An arginine on a strand near the end of the target's sequence offered an antibody both a positive charge and a long side chain to lean on. The target was a PAS domain-containing protein from Deferribacterales, and the binder was an antibody Fv. Nothing was measured in a lab: the structures were predicted, and each effect was judged from those predictions.

Target: MIGIGFDKLDELTDGVFYVDNKRRILFWNRGAEEITGYLKSECVGKMCFDDLLRHADHCGKELCRTDCPMQKTLKDGKPRELDAFLLNKRGERLPCTVSIKPLYDSTGAIRGATENFSLR

Starting antibody: VH: EVKLVESGGGLVKPGGSLKLSCAASGFTILFYAMSWVRQTADKRLEWVASIIGDGFQAYSGSVKGRFTISRDIARNILYLQMSSLRSEDTAMYYCARGPDFFPTIEYWGQGTLVTVSA VL: DVVVTQTPLSLPVSLGDQASISCRSSQSLEAEDGNNFLEWYLQKPGQSPKLLIYKASDRFSGVPDRFSGSGSGTDFTLKISRVEAEDLGVYYCFQDYDYPLTFGGGTKLEIK

Predicted complex (target, then binder):
Amino acid sequence: MIGIGFDKLDELTDGVFYVDNKRRILFWNRGAEEITGYLKSECVGKMCFDDLLRHADHCGKELCRTDCPMQKTLKDGKPRELDAFLLNKRGERLPCTVSIKPLYDSTGAIRGATENFSLR
Amino acid sequence: EVKLVESGGGLVKPGGSLKLSCAASGFTILFYAMSWVRQTADKRLEWVASIIGDGFQAYSGSVKGRFTISRDIARNILYLQMSSLRSEDTAMYYCARGPDFFPTIEYWGQGTLVTVSA
Amino acid sequence: DVVVTQTPLSLPVSLGDQASISCRSSQSLEAEDGNNFLEWYLQKPGQSPKLLIYKASDRFSGVPDRFSGSGSGTDFTLKISRVEAEDLGVYYCFQDYDYPLTFGGGTKLEIK
Repeated sequence: MIGIGFDKLDELTDGVFYVDNKRRILFWNRGAEEITGYLKSECVGKMCFDDLLRHADHCGKELCRTDCPMQKTLKDGKPRELDAFLLNKRGERLPCTVSIKPLYDSTGAIRGATENFSLR
Repeated sequence: EVKLVESGGGLVKPGGSLKLSCAASGFTILFYAMSWVRQTADKRLEWVASIIGDGFQAYSGSVKGRFTISRDIARNILYLQMSSLRSEDTAMYYCARGPDFFPTIEYWGQGTLVTVSA
Repeated sequence: DVVVTQTPLSLPVSLGDQASISCRSSQSLEAEDGNNFLEWYLQKPGQSPKLLIYKASDRFSGVPDRFSGSGSGTDFTLKISRVEAEDLGVYYCFQDYDYPLTFGGGTKLEIK
């Protein structure tokens, strides 16, 4: 079940967040707060494709607006790993490794996805 | 055995406040989507609010800004704080649990009646 | 908001008849992976609602196989192949795909 280990996710230095099928943020860990400067209370309930993280590739292309890896994983259930740049609250681009995995409900349907990210 | 027991309903005047409780047993509420659903006298059902995981909350438009869903994990209790009550809030209020972190409703309590009347 | 509309509002039957209830959604309930997030509930007189069908077509544990759900996207149907006395009550569809979550208006299954 997804809810198991929430406290253990806050022990990670990696940023971790979950989204639902509409890419609404349902969870935002302490690592995500520390890396990005955005508090959990600022993120939970917002869409991940809003002007929050603005993931970009090495050429500056915003991934969530044109070729969203999260949306692809929601469709096909395939995990994804990529290098990206995240925009923190201070407007700085942070080089990150991003890992995306599907979240399944108890019936085996995809109901969301998780993203882990770490500074490089 | 999953069990959900609502309490705290009663008669309240328009503009008043009331706090509903749902005592849960047979499972730990932290790991499940928990919801309030209400039923009016005409038998119409309305989803009121859900709380999921580490604090995600959602509300129907009819109650947003007036009602607050919350929980006490240590006591395994779900709450609904209702304020600025209106006559259209008169309903049987059910506590509900999903099978997981997502908001499918699987188990229902027996309900607690809230009547908002002058 | 997603609006779900049930028809008929009242469905009189004789015991042993087949019954069919329609639920139409104002927006697609089909997720990217092809699953449809629509449920069916039965509320018998004096009881709380009980889950019958989830994901449009999957029977919940303990639900007899005379209940079947079908449909995708915006159009969904609940069928009861042979109505028994214990099936009488009000049936509701419910979408849990997008917030706010919404119920249909209900269909009362009753004896002619």

Numbering is sequential along each chain. Antibody residues are marked heavy-chain or light-chain, and all others belong to the target.

The first mutant put proline in place of heavy-chain Gly53, which grazed Phe6. Computed binding went down sharply, and no reliable pose emerged. Proline restricts a backbone that glycine leaves flexible, but the contacts did not explain the drop.

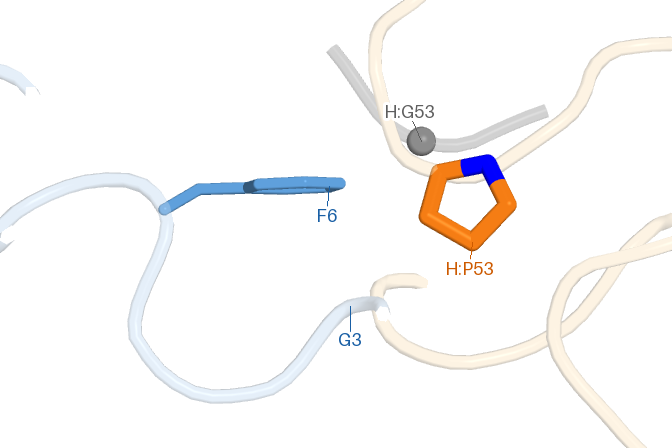
Proline in place of heavy-chain Gly53, overlaid on the earlier pose near Gly3 and Phe6, with the old side chain gray, the new one orange and target residues blue. Dashes in these pictures mark polar contacts in a single prediction; the text counts only contacts that most of the models share.

Next came methionine in place of heavy-chain Asp54, which lay against Phe27 and formed a salt bridge with Lys40. Predicted affinity increased, making this the running best. Methionine gave up the bridge but packed against Phe6, Tyr18 and Phe27. A flexible, nonpolar side chain probably suited this aromatic patch better than a charge.

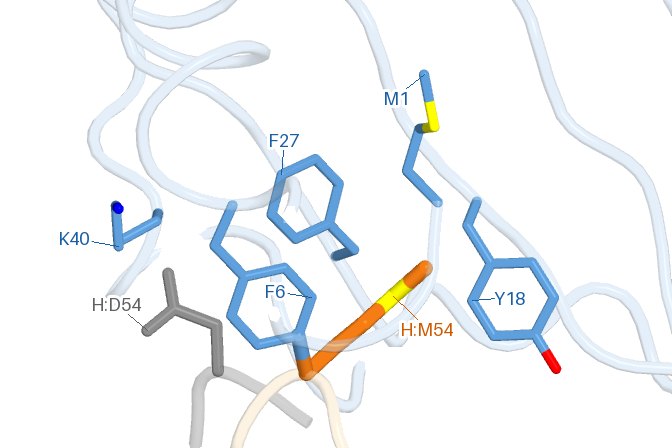
Methionine in place of heavy-chain Asp54, with Met1, Phe6, Tyr18, Phe27 and Lys40.

A light-chain mutant had glutamate in place of Asp33, leucine in place of Asp96 and histidine in place of Tyr99. These positions had, respectively, hydrogen-bonded to Ile110's backbone, salt-bridged Arg111, and brushed Asp20 and Arg24. It was predicted to bind far worse, with no dependable pose. Removing the charge opposite Arg111 was one plausible cause.

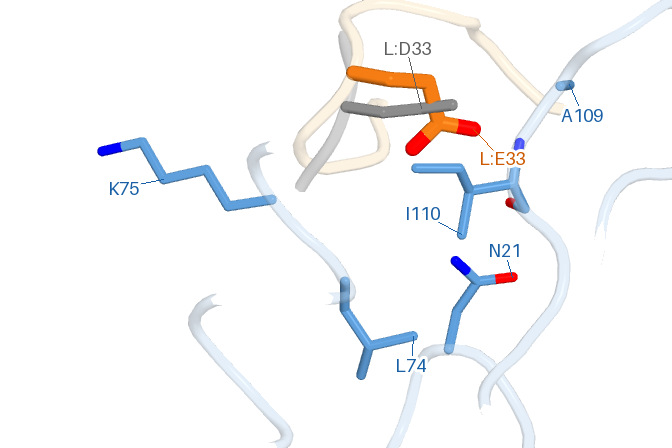
Glutamate in place of light-chain Asp33, overlaid on the earlier pose near Ile110.

Proline in place of light-chain Glu32 was tried alone. The glutamate had hydrogen-bonded to Gln71 and rested on Leu74 and Lys75. The substitution was predicted to be severely damaging and left the pose uncertain. Proline could not make that hydrogen bond and may have strained the loop as it then stood.

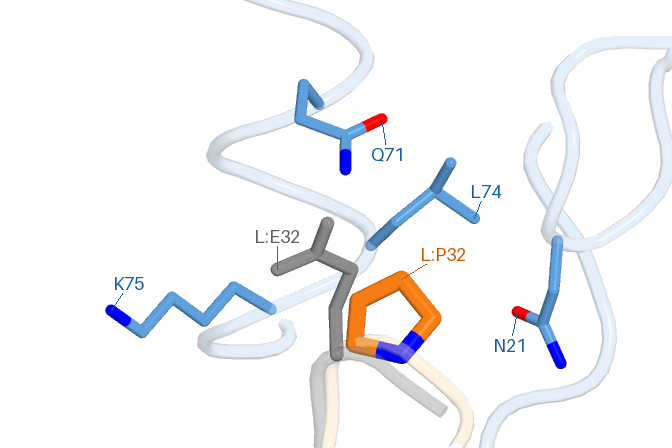
Proline in place of light-chain Glu32, with Asn21, Gln71, Leu74 and Lys75.

Another light-chain mutant put leucine in place of Phe37, methionine in place of Asp96 and glutamate in place of Asp98. The ring had covered Ala109 and Arg111, while the aspartates paired with Arg111 and Arg24, respectively. Computed binding plunged. No trustworthy pose was available, but disturbing both packing and charge around Arg111 may have been costly.

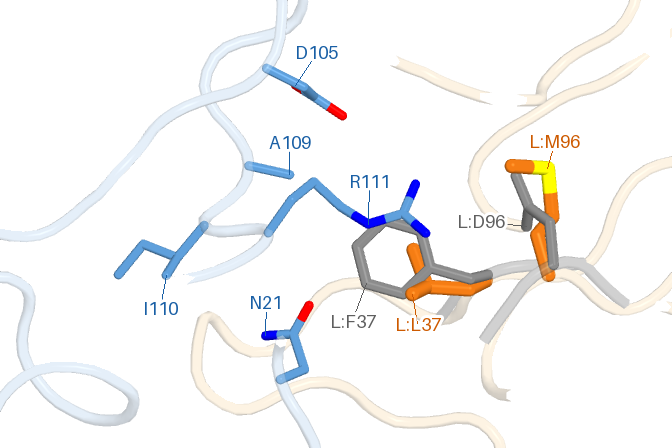
Leucine in place of light-chain Phe37 and methionine in place of light-chain Asp96, overlaid on the earlier pose near Ala109 and Arg111.

Alanine in place of heavy-chain Pro103 came with tyrosine in place of light-chain Ala31 and glutamate in place of light-chain Asp33. The originals had skimmed Arg111, skimmed Asn21 and bonded to Ile110, respectively. Predicted affinity decreased steeply, without a settled pose. The larger light-chain residues may have crowded their loop.

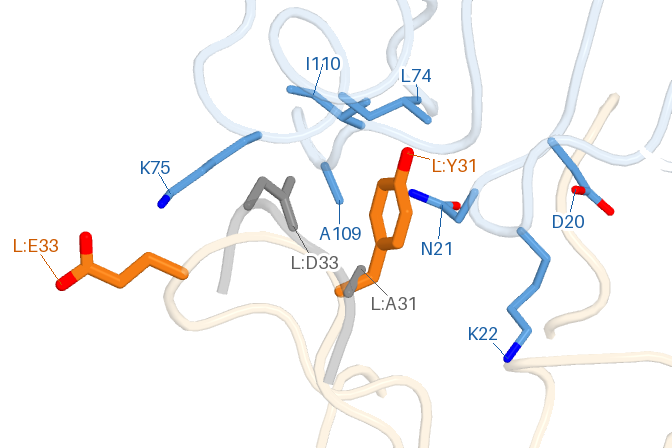
Tyrosine in place of light-chain Ala31 and glutamate in place of light-chain Asp33, overlaid on the earlier pose near Asn21 and Ile110.

The next mutant had tyrosine in place of heavy-chain Phe31, aspartate in place of heavy-chain Met54 and asparagine in place of light-chain Asp33. Their predecessors touched Ile4, the aromatic patch and Ile110, respectively. It was predicted to bind much worse and could not be placed reliably. Undoing the earlier methionine gain probably contributed.

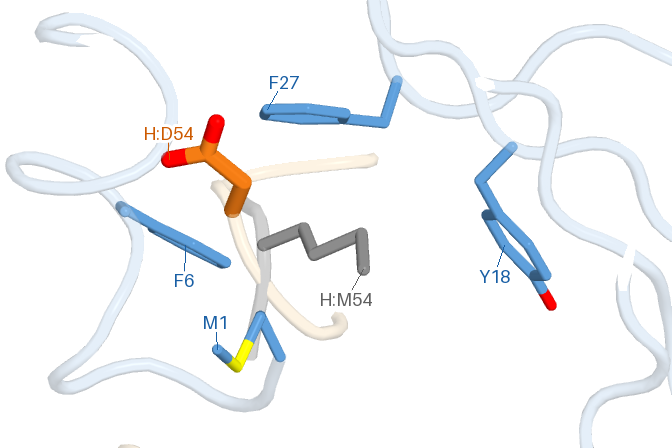
Aspartate in place of heavy-chain Met54, overlaid on the earlier pose near Phe6, Tyr18 and Phe27.

In the light chain, proline in place of Glu32 was combined with serine in place of Asp33 and tyrosine in place of Leu101. The acids had contacted the Gln71–Lys75 helix and Ile110, while the leucine had no steady partner. Computed binding went up, and all three were carried forward. Proline packed against Asn21, Leu74 and Lys75, serine stayed on Ile110, and tyrosine made no lasting contact. Hydrogen bonds appeared from heavy-chain Thr104 to Arg111 and from light-chain Gln27 to Lys22. Since proline alone had been damaging, its companions perhaps let the loop settle differently.

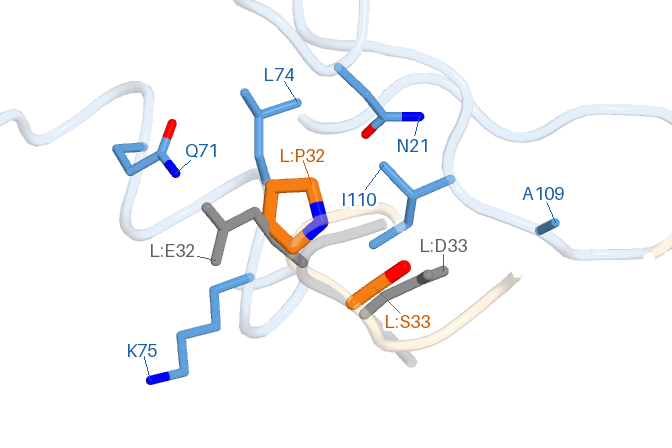
Proline in place of light-chain Glu32 and serine in place of light-chain Asp33, with Asn21, Leu74, Lys75 and Ile110.

Then came serine in place of heavy-chain Met54, methionine in place of heavy-chain Phe101 and leucine in place of light-chain Pro32. The old residues met the aromatic patch, Met1 through Gly3, and Asn21, Leu74 and Lys75, respectively. The set was predicted to be tolerated, with little change, and was not kept. Serine hydrogen-bonded to Leu26's backbone, the new methionine reached Phe6, and leucine lay along the helix, possibly offsetting lost packing.

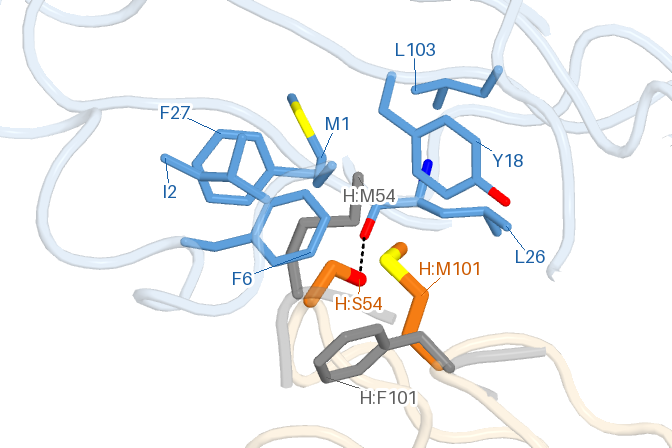
Serine in place of heavy-chain Met54 and methionine in place of heavy-chain Phe101, with Phe6, Tyr18, Leu26 and Phe27.

Leucine in place of heavy-chain Phe31 and tyrosine in place of heavy-chain Phe101 altered the rings on Ile4 and Met1 through Gly3. They came with aspartate in place of light-chain Ala31, which touched Asn21. Predicted affinity fell heavily, and no convincing pose remained. Added polarity in snug spots may have hurt.

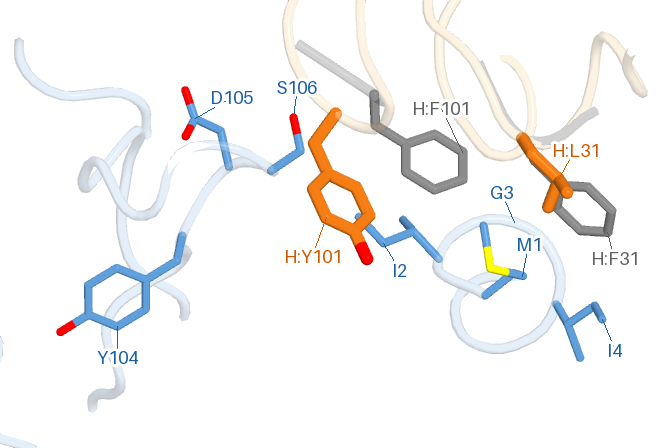
Leucine in place of heavy-chain Phe31 and tyrosine in place of heavy-chain Phe101, overlaid on the earlier pose near Met1 through Ile4.

Tyrosine in place of heavy-chain Phe101 returned, alongside asparagine in place of heavy-chain Asp100 and lysine in place of light-chain Ser33, the neighbor of Ile110. The aspartate had hydrogen-bonded to Ser106's side chain and backbone, despite sitting near the like-charged Asp105. This mutant was predicted to bind far worse. Asparagine kept only the backbone bond, tyrosine merely brushed Ile2, and lysine lay against the positive Lys75. Any of these might have outweighed the relief from repulsion.

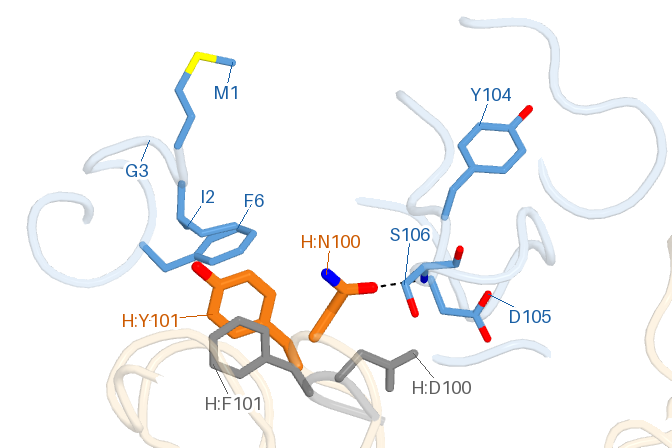
Asparagine in place of heavy-chain Asp100 and tyrosine in place of heavy-chain Phe101, with Ile2, Asp105 and Ser106.

Isoleucine in place of heavy-chain Phe31 joined tyrosine in place of light-chain Phe37 and serine in place of light-chain Tyr97. These rings had packed on Ile4, on Ala109 and Arg111, and on Asn21 and Lys22, respectively. Computed binding went down a long way. The new tyrosine bonded to Ile110's backbone but left Ala109, and the smaller residues hardly reached Ile4 and Lys22. A hydrogen bond apparently could not make up for the losses.

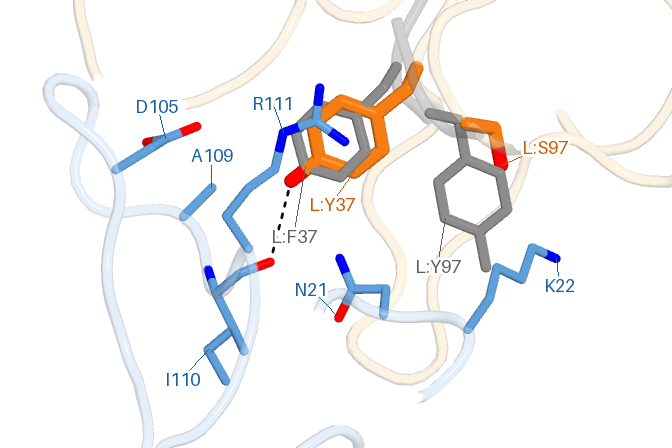
Tyrosine in place of light-chain Phe37 and serine in place of light-chain Tyr97, with Asn21, Lys22, Ile110 and Arg111.

A heavy-chain mutant put tryptophan in place of Phe56, serine in place of Asp100 and threonine in place of Pro103. The originals had packed on Leu26 and Val44, bonded to Ser106, and grazed Arg111, respectively. Predicted affinity decreased. Tryptophan and threonine found no new partners, while serine lost the Ser106 bonds, the likeliest cost.

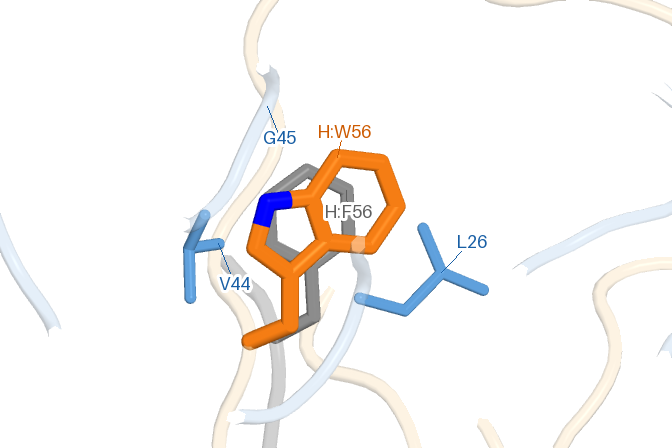
Tryptophan in place of heavy-chain Phe56, with Leu26, Val44 and Gly45.

Proline in place of heavy-chain Gly53 and leucine in place of heavy-chain Glu106 changed positions then lacking steady contacts. With them came asparagine in place of light-chain Tyr97, which rested on Asn21 and Lys22. The combination was predicted to be advantageous and became the running best. The new residues touched little or nothing, but heavy-chain Ile52 and Met54 gained Leu26, and heavy-chain Phe56 reached Arg24. Proline, damaging alone in the starting design, may have helped shape this loop in its new surroundings, though its share was not isolated.

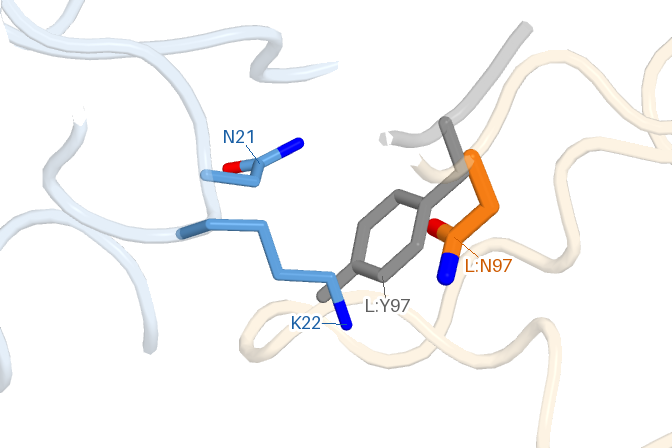
Asparagine in place of light-chain Tyr97, with Asn21 and Lys22.

In the heavy chain, leucine in place of Pro53 accompanied threonine in place of Asp100 and tyrosine in place of Phe102. The proline had brushed Gly3 and Phe6, the aspartate held Ser106, and the ring lay on Asp105 and Arg111. Computed binding dropped sharply. Leucine met Gly3, threonine kept only the backbone bond to Ser106, and tyrosine left Asp105. Heavy-chain Ile52 and Phe56 lost their recent gains, suggesting their loop had shifted.

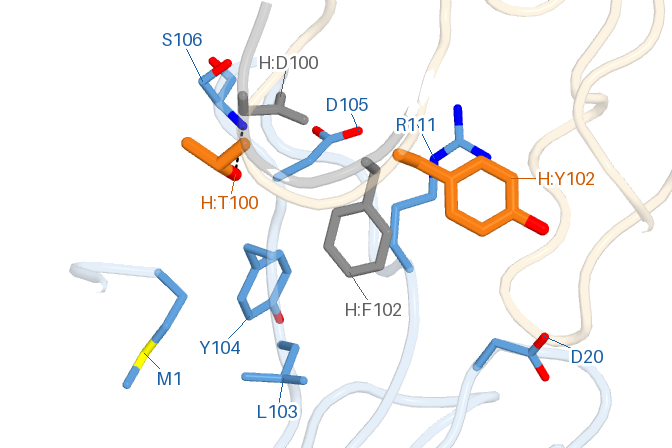
Threonine in place of heavy-chain Asp100 and tyrosine in place of heavy-chain Phe102, with Asp105, Ser106 and Arg111.

Threonine in place of heavy-chain Pro99 changed a residue that skimmed Ser106. Predicted affinity held about level, so the running best stood. Threonine packed on Asp105, while heavy-chain Asp100 lost both its bond to Ser106's side chain and its closeness to Asp105's charge, perhaps an even trade.

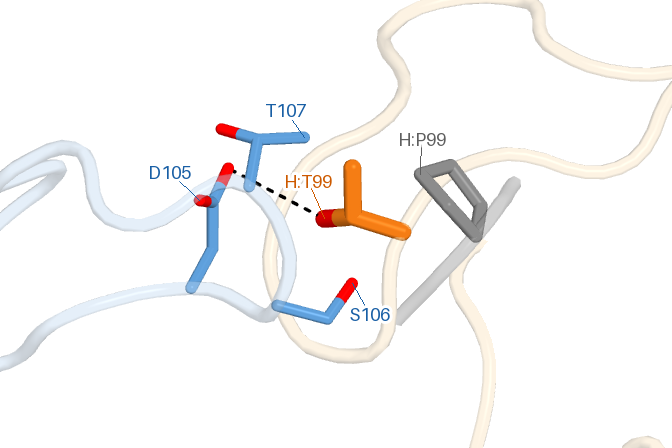
Threonine in place of heavy-chain Pro99, with Asp105, Ser106 and Thr107.

Another heavy-chain mutant had methionine in place of Phe31, valine in place of Phe56 and asparagine in place of Phe102. The rings had covered Ile4, the Arg24–Leu26–Val44 patch, and Asp105 and Arg111, respectively. It was predicted to bind much worse. Methionine touched Gly3 and Ile4, valine lost Arg24, and asparagine hydrogen-bonded to Asp105 and Arg111. Broad aromatic surfaces were probably worth more than those bonds.

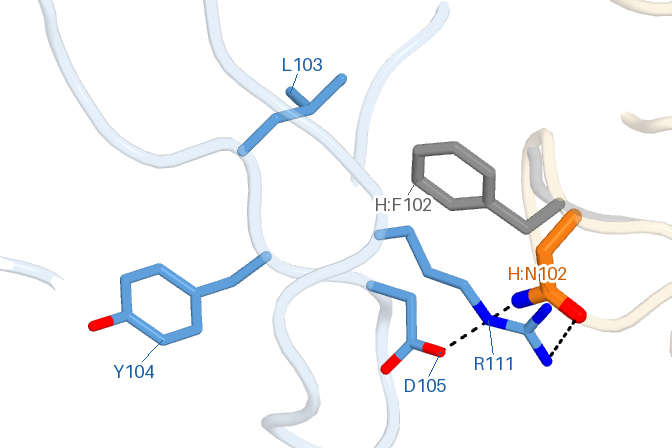
Asparagine in place of heavy-chain Phe102, with Asp105 and Arg111.

The overall best carried heavy-chain Pro53, Met54 and Leu106 with light-chain Pro32, Ser33, Asn97 and Tyr101. It had a confidently modelled interface and was predicted to bind far better than the start.

Final antibody: VH: EVKLVESGGGLVKPGGSLKLSCAASGFTILFYAMSWVRQTADKRLEWVASIIPMGFQAYSGSVKGRFTISRDIARNILYLQMSSLRSEDTAMYYCARGPDFFPTILYWGQGTLVTVSA VL: DVVVTQTPLSLPVSLGDQASISCRSSQSLEAPSGNNFLEWYLQKPGQSPKLLIYKASDRFSGVPDRFSGSGSGTDFTLKISRVEAEDLGVYYCFQDNDYPYTFGGGTKLEIK

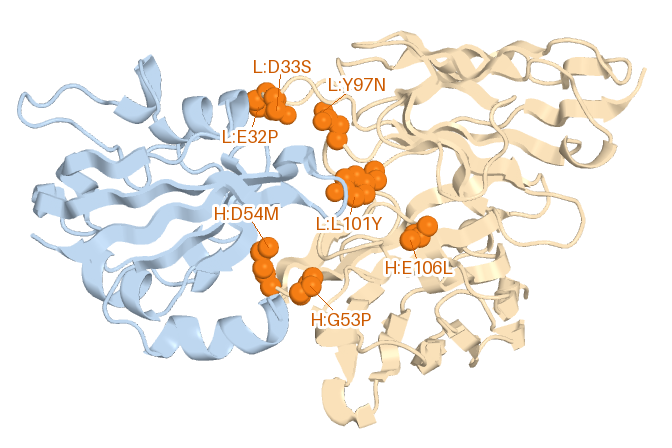
The final complex, with the target pale blue, the antibody pale orange and side chains differing from the start as orange spheres.

The predictions favored surrounding Arg111 with an acid at light-chain 96, phenylalanines at light-chain 37 and heavy-chain 102, and a hydrogen bond from heavy-chain Thr104. They favored methionine over aspartate at heavy-chain 54 against Phe6, Tyr18 and Phe27, and phenylalanines at heavy-chain 31 and 56 against Ile4 and Leu26. Aspartate at heavy-chain 100 suited Ser106, while light-chain 32 and 33 did well with a nonpolar residue followed by serine.

The predictions disfavored mutants that removed the acid facing Arg111, put long charged residues at light-chain 33, or swapped the contacting phenylalanines for tyrosine, although those substitutions always came in groups. They also argued against judging a loop proline in isolation, since the prolines at heavy-chain 53 and light-chain 32 were each damaging alone yet part of the best design.